# Fitting a helical minibinder to an alpha-1,6-glucosidase domain-containing protein

A phenylalanine on a beta strand marked this site on the alpha-1,6-glucosidase domain-containing protein from Maribacter litopenaei. From there the surface ran across neighbouring strands to a helical patch, all faced by a three-helix binder of 69 residues.

Target sequence: MDWNLKNDNEGVYQYYKNLISLRKRHPAFSMSNAENVTKNLNFQIVEDGLISFTLENNANNDSWEEILIIYNAKKESYRYPLPDTHKLAVFKDDFDFDGSKIIKDYIDVPPISMLIAFKS

Starting binder: MTKEERKYYNKALREFKKIAKMLGISDKTAKRILDRQVKISKKKGISISNIADVLENAYYFFREIFEEQ

Predicted structure:
Amino acid sequence: MDWNLKNDNEGVYQYYKNLISLRKRHPAFSMSNAENVTKNLNFQIVEDGLISFTLENNANNDSWEEILIIYNAKKESYRYPLPDTHKLAVFKDDFDFDGSKIIKDYIDVPPISMLIAFKS
Amino acid sequence: MTKEERKYYNKALREFKKIAKMLGISDKTAKRILDRQVKISKKKGISISNIADVLENAYYFFREIFEEQ
């Protein structure tokens, strides 16, 4: 969740507020139409301790064409290759719904963490 | 598959079914998806115990993203 907040209550509140906002903005994260998510999901185990999920083809009519979710259970960073330019939506406690953080070629996934990137 | 490997496979299936439920995937489909990934991972030298452990840990992150609090 959060590693360096100086005010744990405020940081926890902001984190969950941002999660709610993510789900409200992006129907791909809504459980209400799971059949559409199921049709467009690609799941793989990349290597020891690393998995990825891709929600493809504007899952659940989401404006984001593709959503990449990577979880790294290792205690060391993993450089995940990106065939296309992506934008970073969620990285640790940072949320960016407007796509201001452009990622090319690869993304470094921190240890014991998850991130979310997208294409639009 | 050895007795020990069967134990870890059962754990992996149990943990993946929890994630699959959050995504609206049936138990039958979840097993099919997992079995395919286990086969691919075995060719890469990834142990079934590692698969079970990573799925157990991943469940909590998926719960935060896909389940409403």
């Amino acid at each position: 969740m959060d590693w360096n907040l100086k005010n744990d209550n405020e940081g926890v509140y902001q984190y969950y507020k941002n999660l709610i906002s993510l789900r409200k903005r992006h129907p791909a994260f809504s459980m209400s139409n799971a059949e559409n998510v199921t049709k467009n999901l690609n799941f793989q185990i990349v290597e020891d301790g690393l998995i990825s999920f891709t929600l493809e083809n504007n899952a659940n009519n989401d404006s984001w064409e593709e959503i990449l979710i990577i979880y790294n259970a290792k205690k060391e960073s993993y450089r995940y290759p990106l065939p296309d330019t992506h934008k970073l939506a969620v990285f640790k406690d940072d949320f960016d719904f407007d796509g201001s953080k452009i990622i090319k070629d690869y993304i470094d996934v921190p240890p014991i963490s998850m991130l979310i990137a997208f294409k639009s | 598959m050895t007795k020990e490997e069967r134990k870890y496979y059962n754990k992996a299936l149990r943990e993946f079914k929890k994630i699959a439920k959050m995504l609206g995937i049936s138990d039958k489909t979840a097993k099919r998806i997992l079995d395919r990934q286990v086969k691919i991972s075995k060719k890469k030298g990834i142990s079934i115990s590692n698969i079970a452990d990573v799925l157990e840990n991943a469940y909590y992150f998926f719960r935060e993203i896909f389940e409403e609090q």

Every structure and every shift in binding came from computation, not experiment. Each round made replacements in the template, meaning the best binder so far.

## Round 1: Q37M

Q37M left predicted affinity about the same and was not kept. On binder helix 2, Gln37 had rested against target Phe43 and hydrogen-bonded to the backbone of Phe43 and Ile45. Methionine made only nonpolar contact with both, perhaps an even trade for the lost bonds.

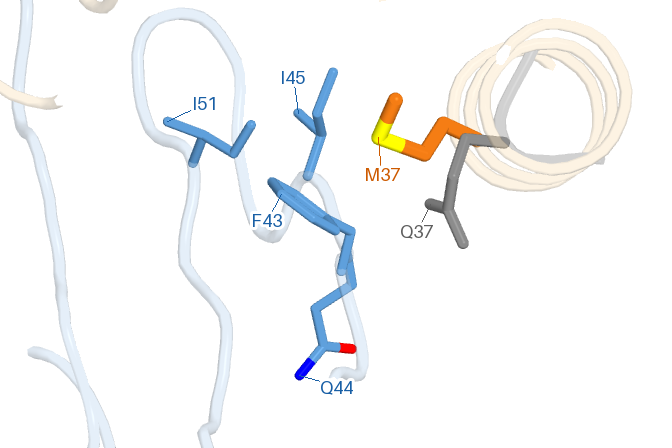
Q37M, with the old side chain gray, the new one orange, and target Phe43, Gln44, Ile45 and Ile51 blue. The close-ups each come from a single predicted structure, whose polar contacts are dashed; the discussion ignores those that don't recur across predictions.

## Round 2: K44D/L55Q/E64P

K44D/L55Q/E64P ranked far below the template, with no reliable binding pose. Binder Lys44 and Leu55 had only grazed the target, whereas Glu64 had hydrogen-bonded to its Tyr15 and Arg23. Proline may have distorted helix 3, although its effect was not isolated.

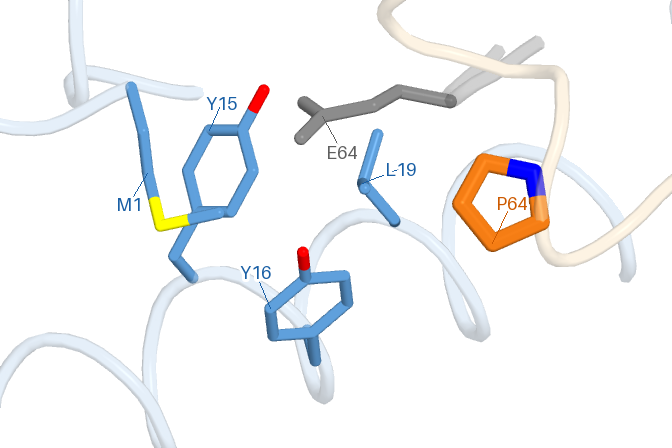
E64P laid onto the earlier pose, near target Tyr15, Tyr16 and Leu19.

## Round 3: A58K

A58K was predicted to weaken binding greatly. Ala58, on binder helix 3, had sat against target Tyr71, and the variant could not be placed with confidence. A long, charged side chain probably did not fit where a methyl group had been.

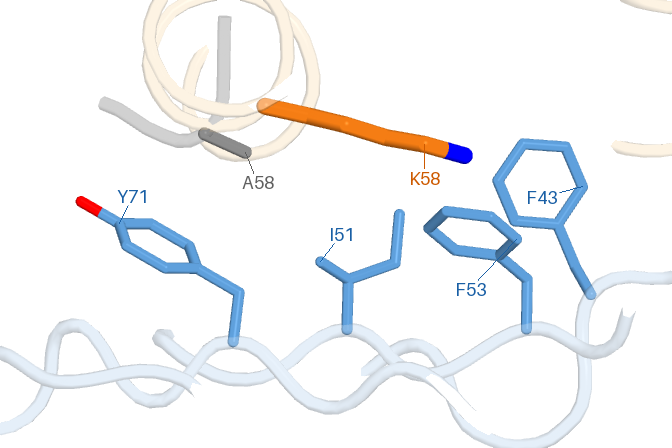
A58K among target Phe43, Ile51, Phe53 and Tyr71.

## Round 4: S41N

S41N scored level with the template and was set aside. Where serine on helix 2 had scarcely reached target Ile45, asparagine hydrogen-bonded to its backbone. Binder Gln37 lost its own bond to that residue, so one interaction apparently replaced another.

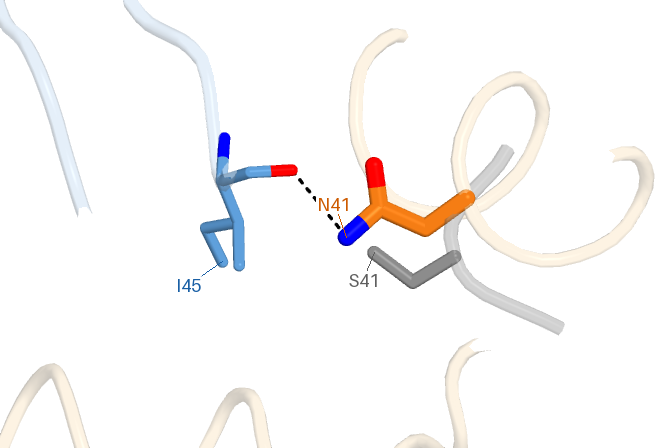
S41N beside target Ile45.

## Round 5: F16M/L23V/Q37F

With F16M/L23V/Q37F, predicted affinity decreased and the pose became uncertain. Binder Phe16 and Gln37 had both leaned on target Phe43, while Leu23 had made only glancing contacts. Losing the helix 1 ring or glutamine's hydrogen bonds could have contributed.

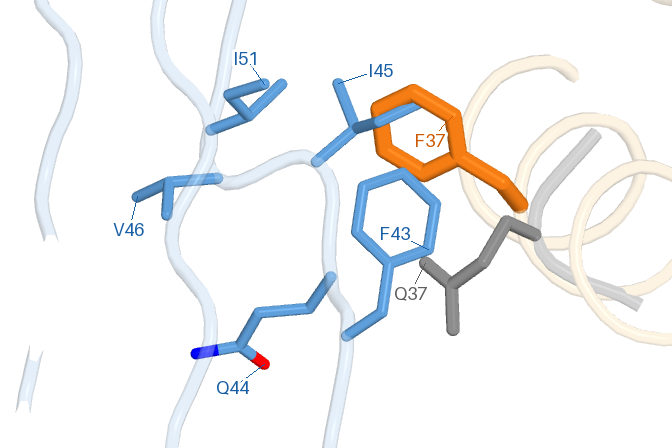
Q37F overlaid on the earlier pose, with target Phe43, Gln44, Ile45 and Val46.

## Round 6: L23M/V54T/E68D

L23M/V54T/E68D ranked far higher and became the template. On helix 1, Met23 settled against target Leu41 and Phe53, which leucine had only brushed. On helix 3, Thr54 kept valine's contact with target Gly49 but exchanged Ile51 for Tyr71. Binder Asp68 made no lasting contact. Methionine's longer, flexible reach was a plausible cause, though the three replacements were never separated.

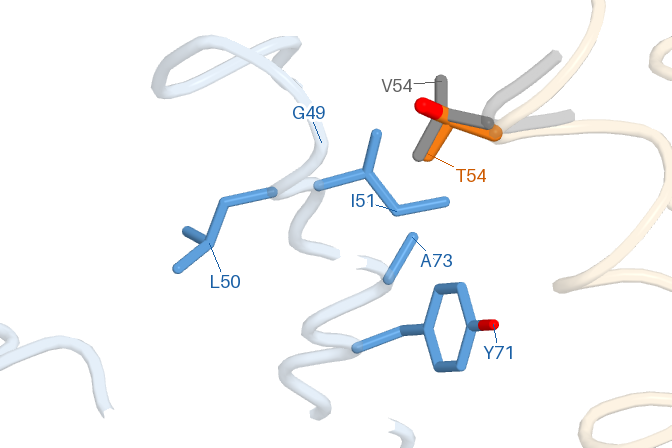
V54T with target Gly49, Ile51 and Tyr71.

## Round 7: F16V/N50R/F62Y

F16V/N50R/F62Y scored far below the new template and gave no dependable pose. Binder Phe16 had touched target Phe43 and Phe53, Asn50 had bonded to the target's Gly49 backbone, and Phe62 had nestled among target Phe53, Ile69 and Met114. A lost ring, a bulky charge or a buried hydroxyl might each have been costly.

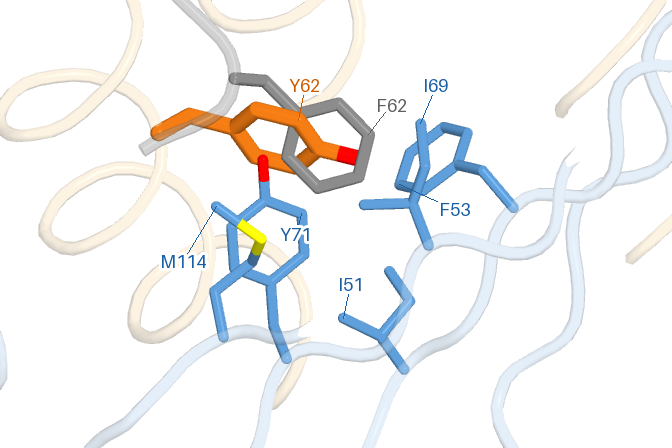
F62Y among target Phe53, Ile69, Tyr71 and Met114.

## Round 8: F66Y

F66Y was predicted to strengthen binding and was carried forward. At the end of helix 3, phenylalanine had contacted target Phe29 and Ile69. Tyrosine lay against target Arg23 and Phe29 and hydrogen-bonded to the Phe29 backbone, suggesting that this spot suited a ring with a polar tip.

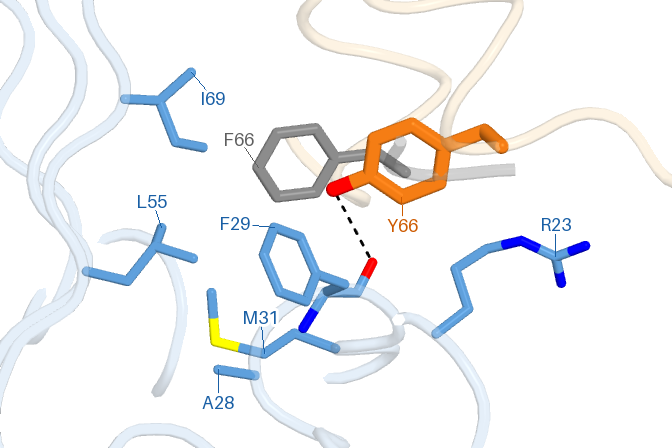
F66Y beside target Arg23, Phe29 and Ile69.

## Round 9: F16Y/L55M/N57D

Predicted affinity decreased sharply with F16Y/L55M/N57D. All three positions kept their target partners, but binder Thr54 and Ala58 lost contact with target Tyr71. Aspartate's charge beside that ring may have been unfavourable, though the contacts hardly explained so large a drop.

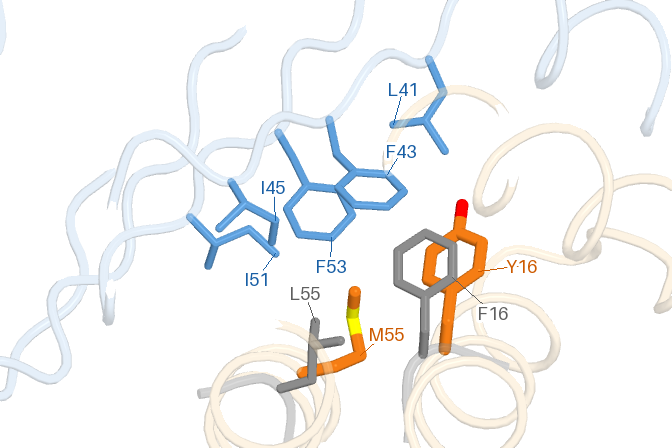
F16Y/L55M near target Phe43, Ile51 and Phe53.

## Round 10: F16A/T54R/L55A

F16A/T54R/L55A ranked far lower, without a trustworthy pose. Binder Phe16 and Leu55 had both covered target Phe43, and Thr54 had fitted against target Gly49 and Tyr71. The alanines presumably stripped away hydrophobic surface, while arginine may have crowded a close approach.

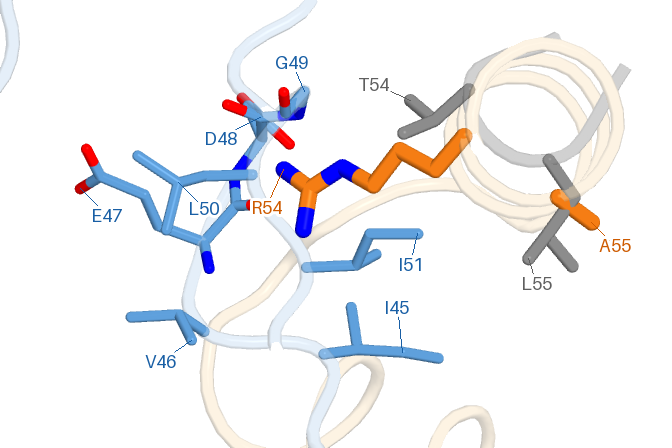
T54R/L55A laid onto the earlier pose, along target Ile45 to Ile51.

## Round 11: I25L/Q37E/N50T

I25L/Q37E/N50T was predicted to diminish binding severely, and no convincing complex emerged. Binder Ile25 had met target Val37, while Gln37 and Asn50 had hydrogen-bonded to the target backbone. Glutamate cannot donate such bonds and threonine is shorter than asparagine. Since methionine had been tolerated at position 37, any penalty there more likely came from charge.

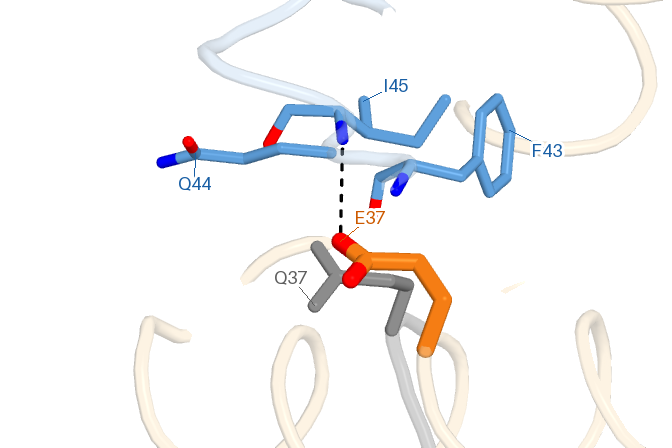
Q37E beside target Phe43, Gln44 and Ile45.

## Round 12: F16Y/I25R/E64D

F16Y/I25R/E64D ranked about equal, leaving the template unchanged. In a binder loop, Arg25 exchanged contact with target Val37 for bonds to the Thr38 and Leu41 backbone. Asp64 retained the bond to target Tyr15, but binder Tyr66 lost its bond to Phe29, so gains and losses may have cancelled. Binder Tyr16 kept its partners, hinting that it was not the sole cause of round 9's drop.

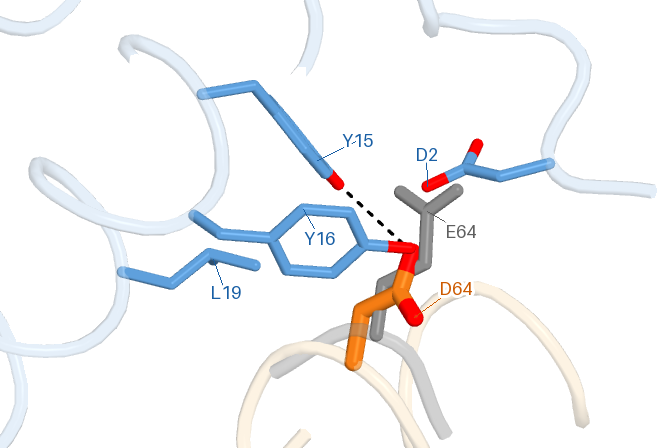
E64D near target Tyr15, Tyr16 and Leu19.

## Round 13: Q37R

Q37R scored below the template. Arginine still hydrogen-bonded to the target strand, but lay against Val46 in place of Phe43, Gln44 and Ile45. Binder Phe16 also parted from target Phe53. A new salt bridge between binder Lys44 and target Glu47 apparently did not compensate.

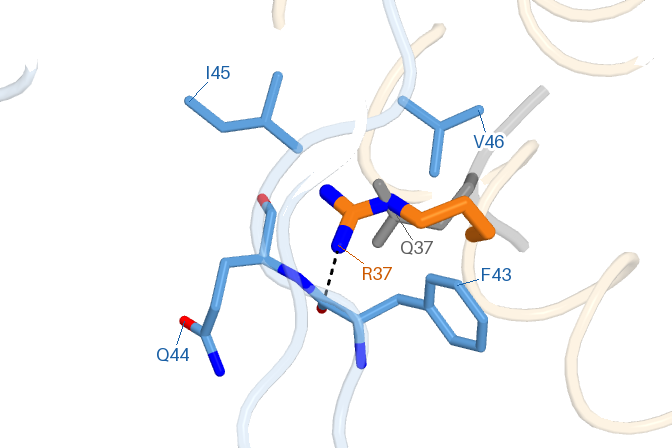
Q37R along target Phe43 to Val46.

## Round 14: Q37R/N57S/I65L

Predicted affinity increased with Q37R/N57S/I65L, which became the template. The pose shifted, and binder Arg37 and Lys44 both formed salt bridges with target Glu47. Ser57 hydrogen-bonded to target Tyr71, which asparagine had simply rested against. Where isoleucine had met target Arg23, Leu65 entered the hydrophobic cluster of Phe29, Ile69, Met114 and Ile116. Because Q37R alone had ranked lower, the gain seemed to require one or both helix 3 replacements.

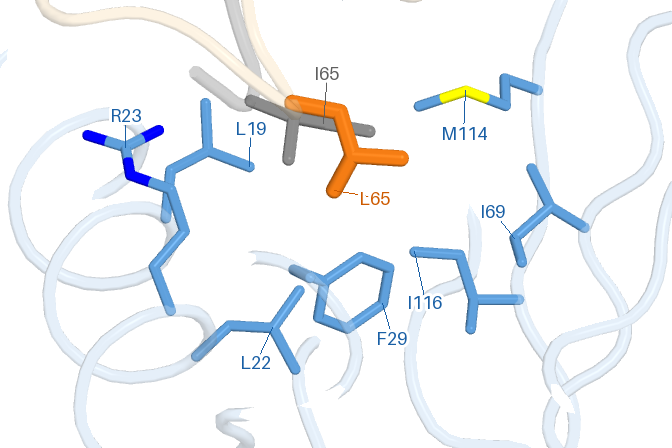
I65L among target Arg23, Phe29, Ile69, Met114 and Ile116.

## Round 15: A20Y/I25G/E64L

A20Y/I25G/E64L made little difference to predicted binding and was not adopted. Unlike alanine, Tyr20 on helix 1 reached target Val37 and Phe43, perhaps making up for the Val37 contact that binder Gly25 largely surrendered. Leu64 traded glutamate's hydrogen bonds to target Met1 and Tyr16 for nonpolar contact with Tyr16 and Leu19.

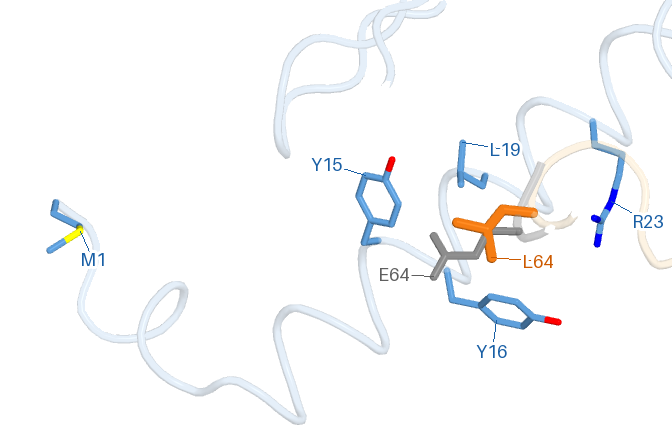
E64L with target Met1, Tyr16, Leu19 and Arg23.

## Round 16: I33M/F62W/L65W

I33M/F62W/L65W scored far below the template. In a shifted pose, Met33 on helix 2 added contact with target Leu41, but Trp62 lost target Ile51, Phe53 and Met114. Trp65 exchanged target Phe29 and Ile69 for Leu19 and Leu22. Two indoles may have been too bulky for helix 3 to stay seated.

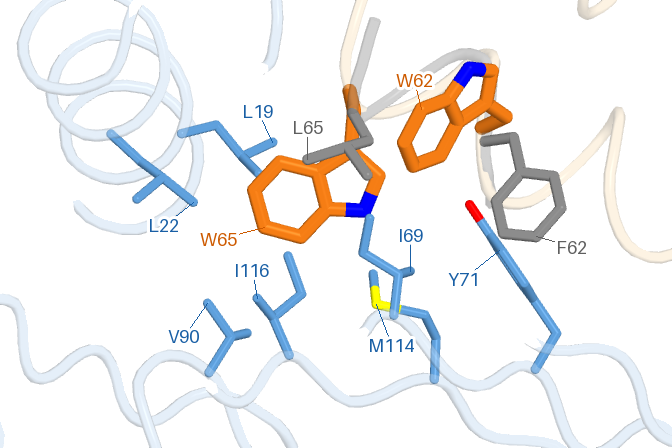
F62W/L65W near target Leu19, Leu22, Ile69, Tyr71 and Met114.

## What this target wants from a binder

The best design came from round 14. It carried L23M/Q37R/V54T/N57S/I65L/F66Y/E68D and ranked far above the start, with a confidently modelled interface.

Final binder: MTKEERKYYNKALREFKKIAKMMGISDKTAKRILDRRVKISKKKGISISNIADTLESAYYFFRELYEDQ

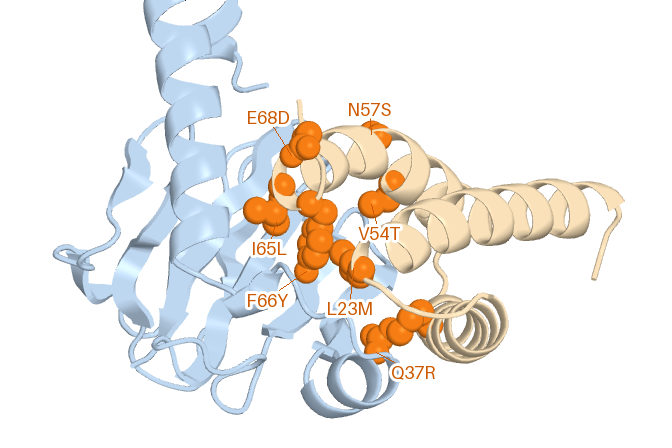
The final complex, with the target pale blue, the binder pale orange and side chains that differ from the start as orange spheres.

The predictions favoured a hydrophobic face of well-matched side chains. Binder Phe16, Met23 and Ile33 gathered around target Phe43, while binder Phe61, Phe62 and Leu65 covered the patch around target Ile69, Tyr71 and Met114. Small residues suited binder positions 54, 57 and especially 58, where helix 3 ran close to the strands.

At the margins, they favoured polar groups with partners: binder Asn50 against the target backbone, and Lys44 and Arg37 facing target Glu47, with arginine favoured only alongside Ser57 and Leu65. Tyrosine at 66 was the only replacement to rank higher on its own, although its hydrogen bond was absent from the final pose. Binder positions 25 and 64 appeared more forgiving.

The clearest thing to avoid was lysine at 58. Proline in helix 3, acidic residues at 37 or 57, small residues at 16 and paired tryptophans at 62 and 65 also appeared in much lower-ranking designs, but always alongside other replacements.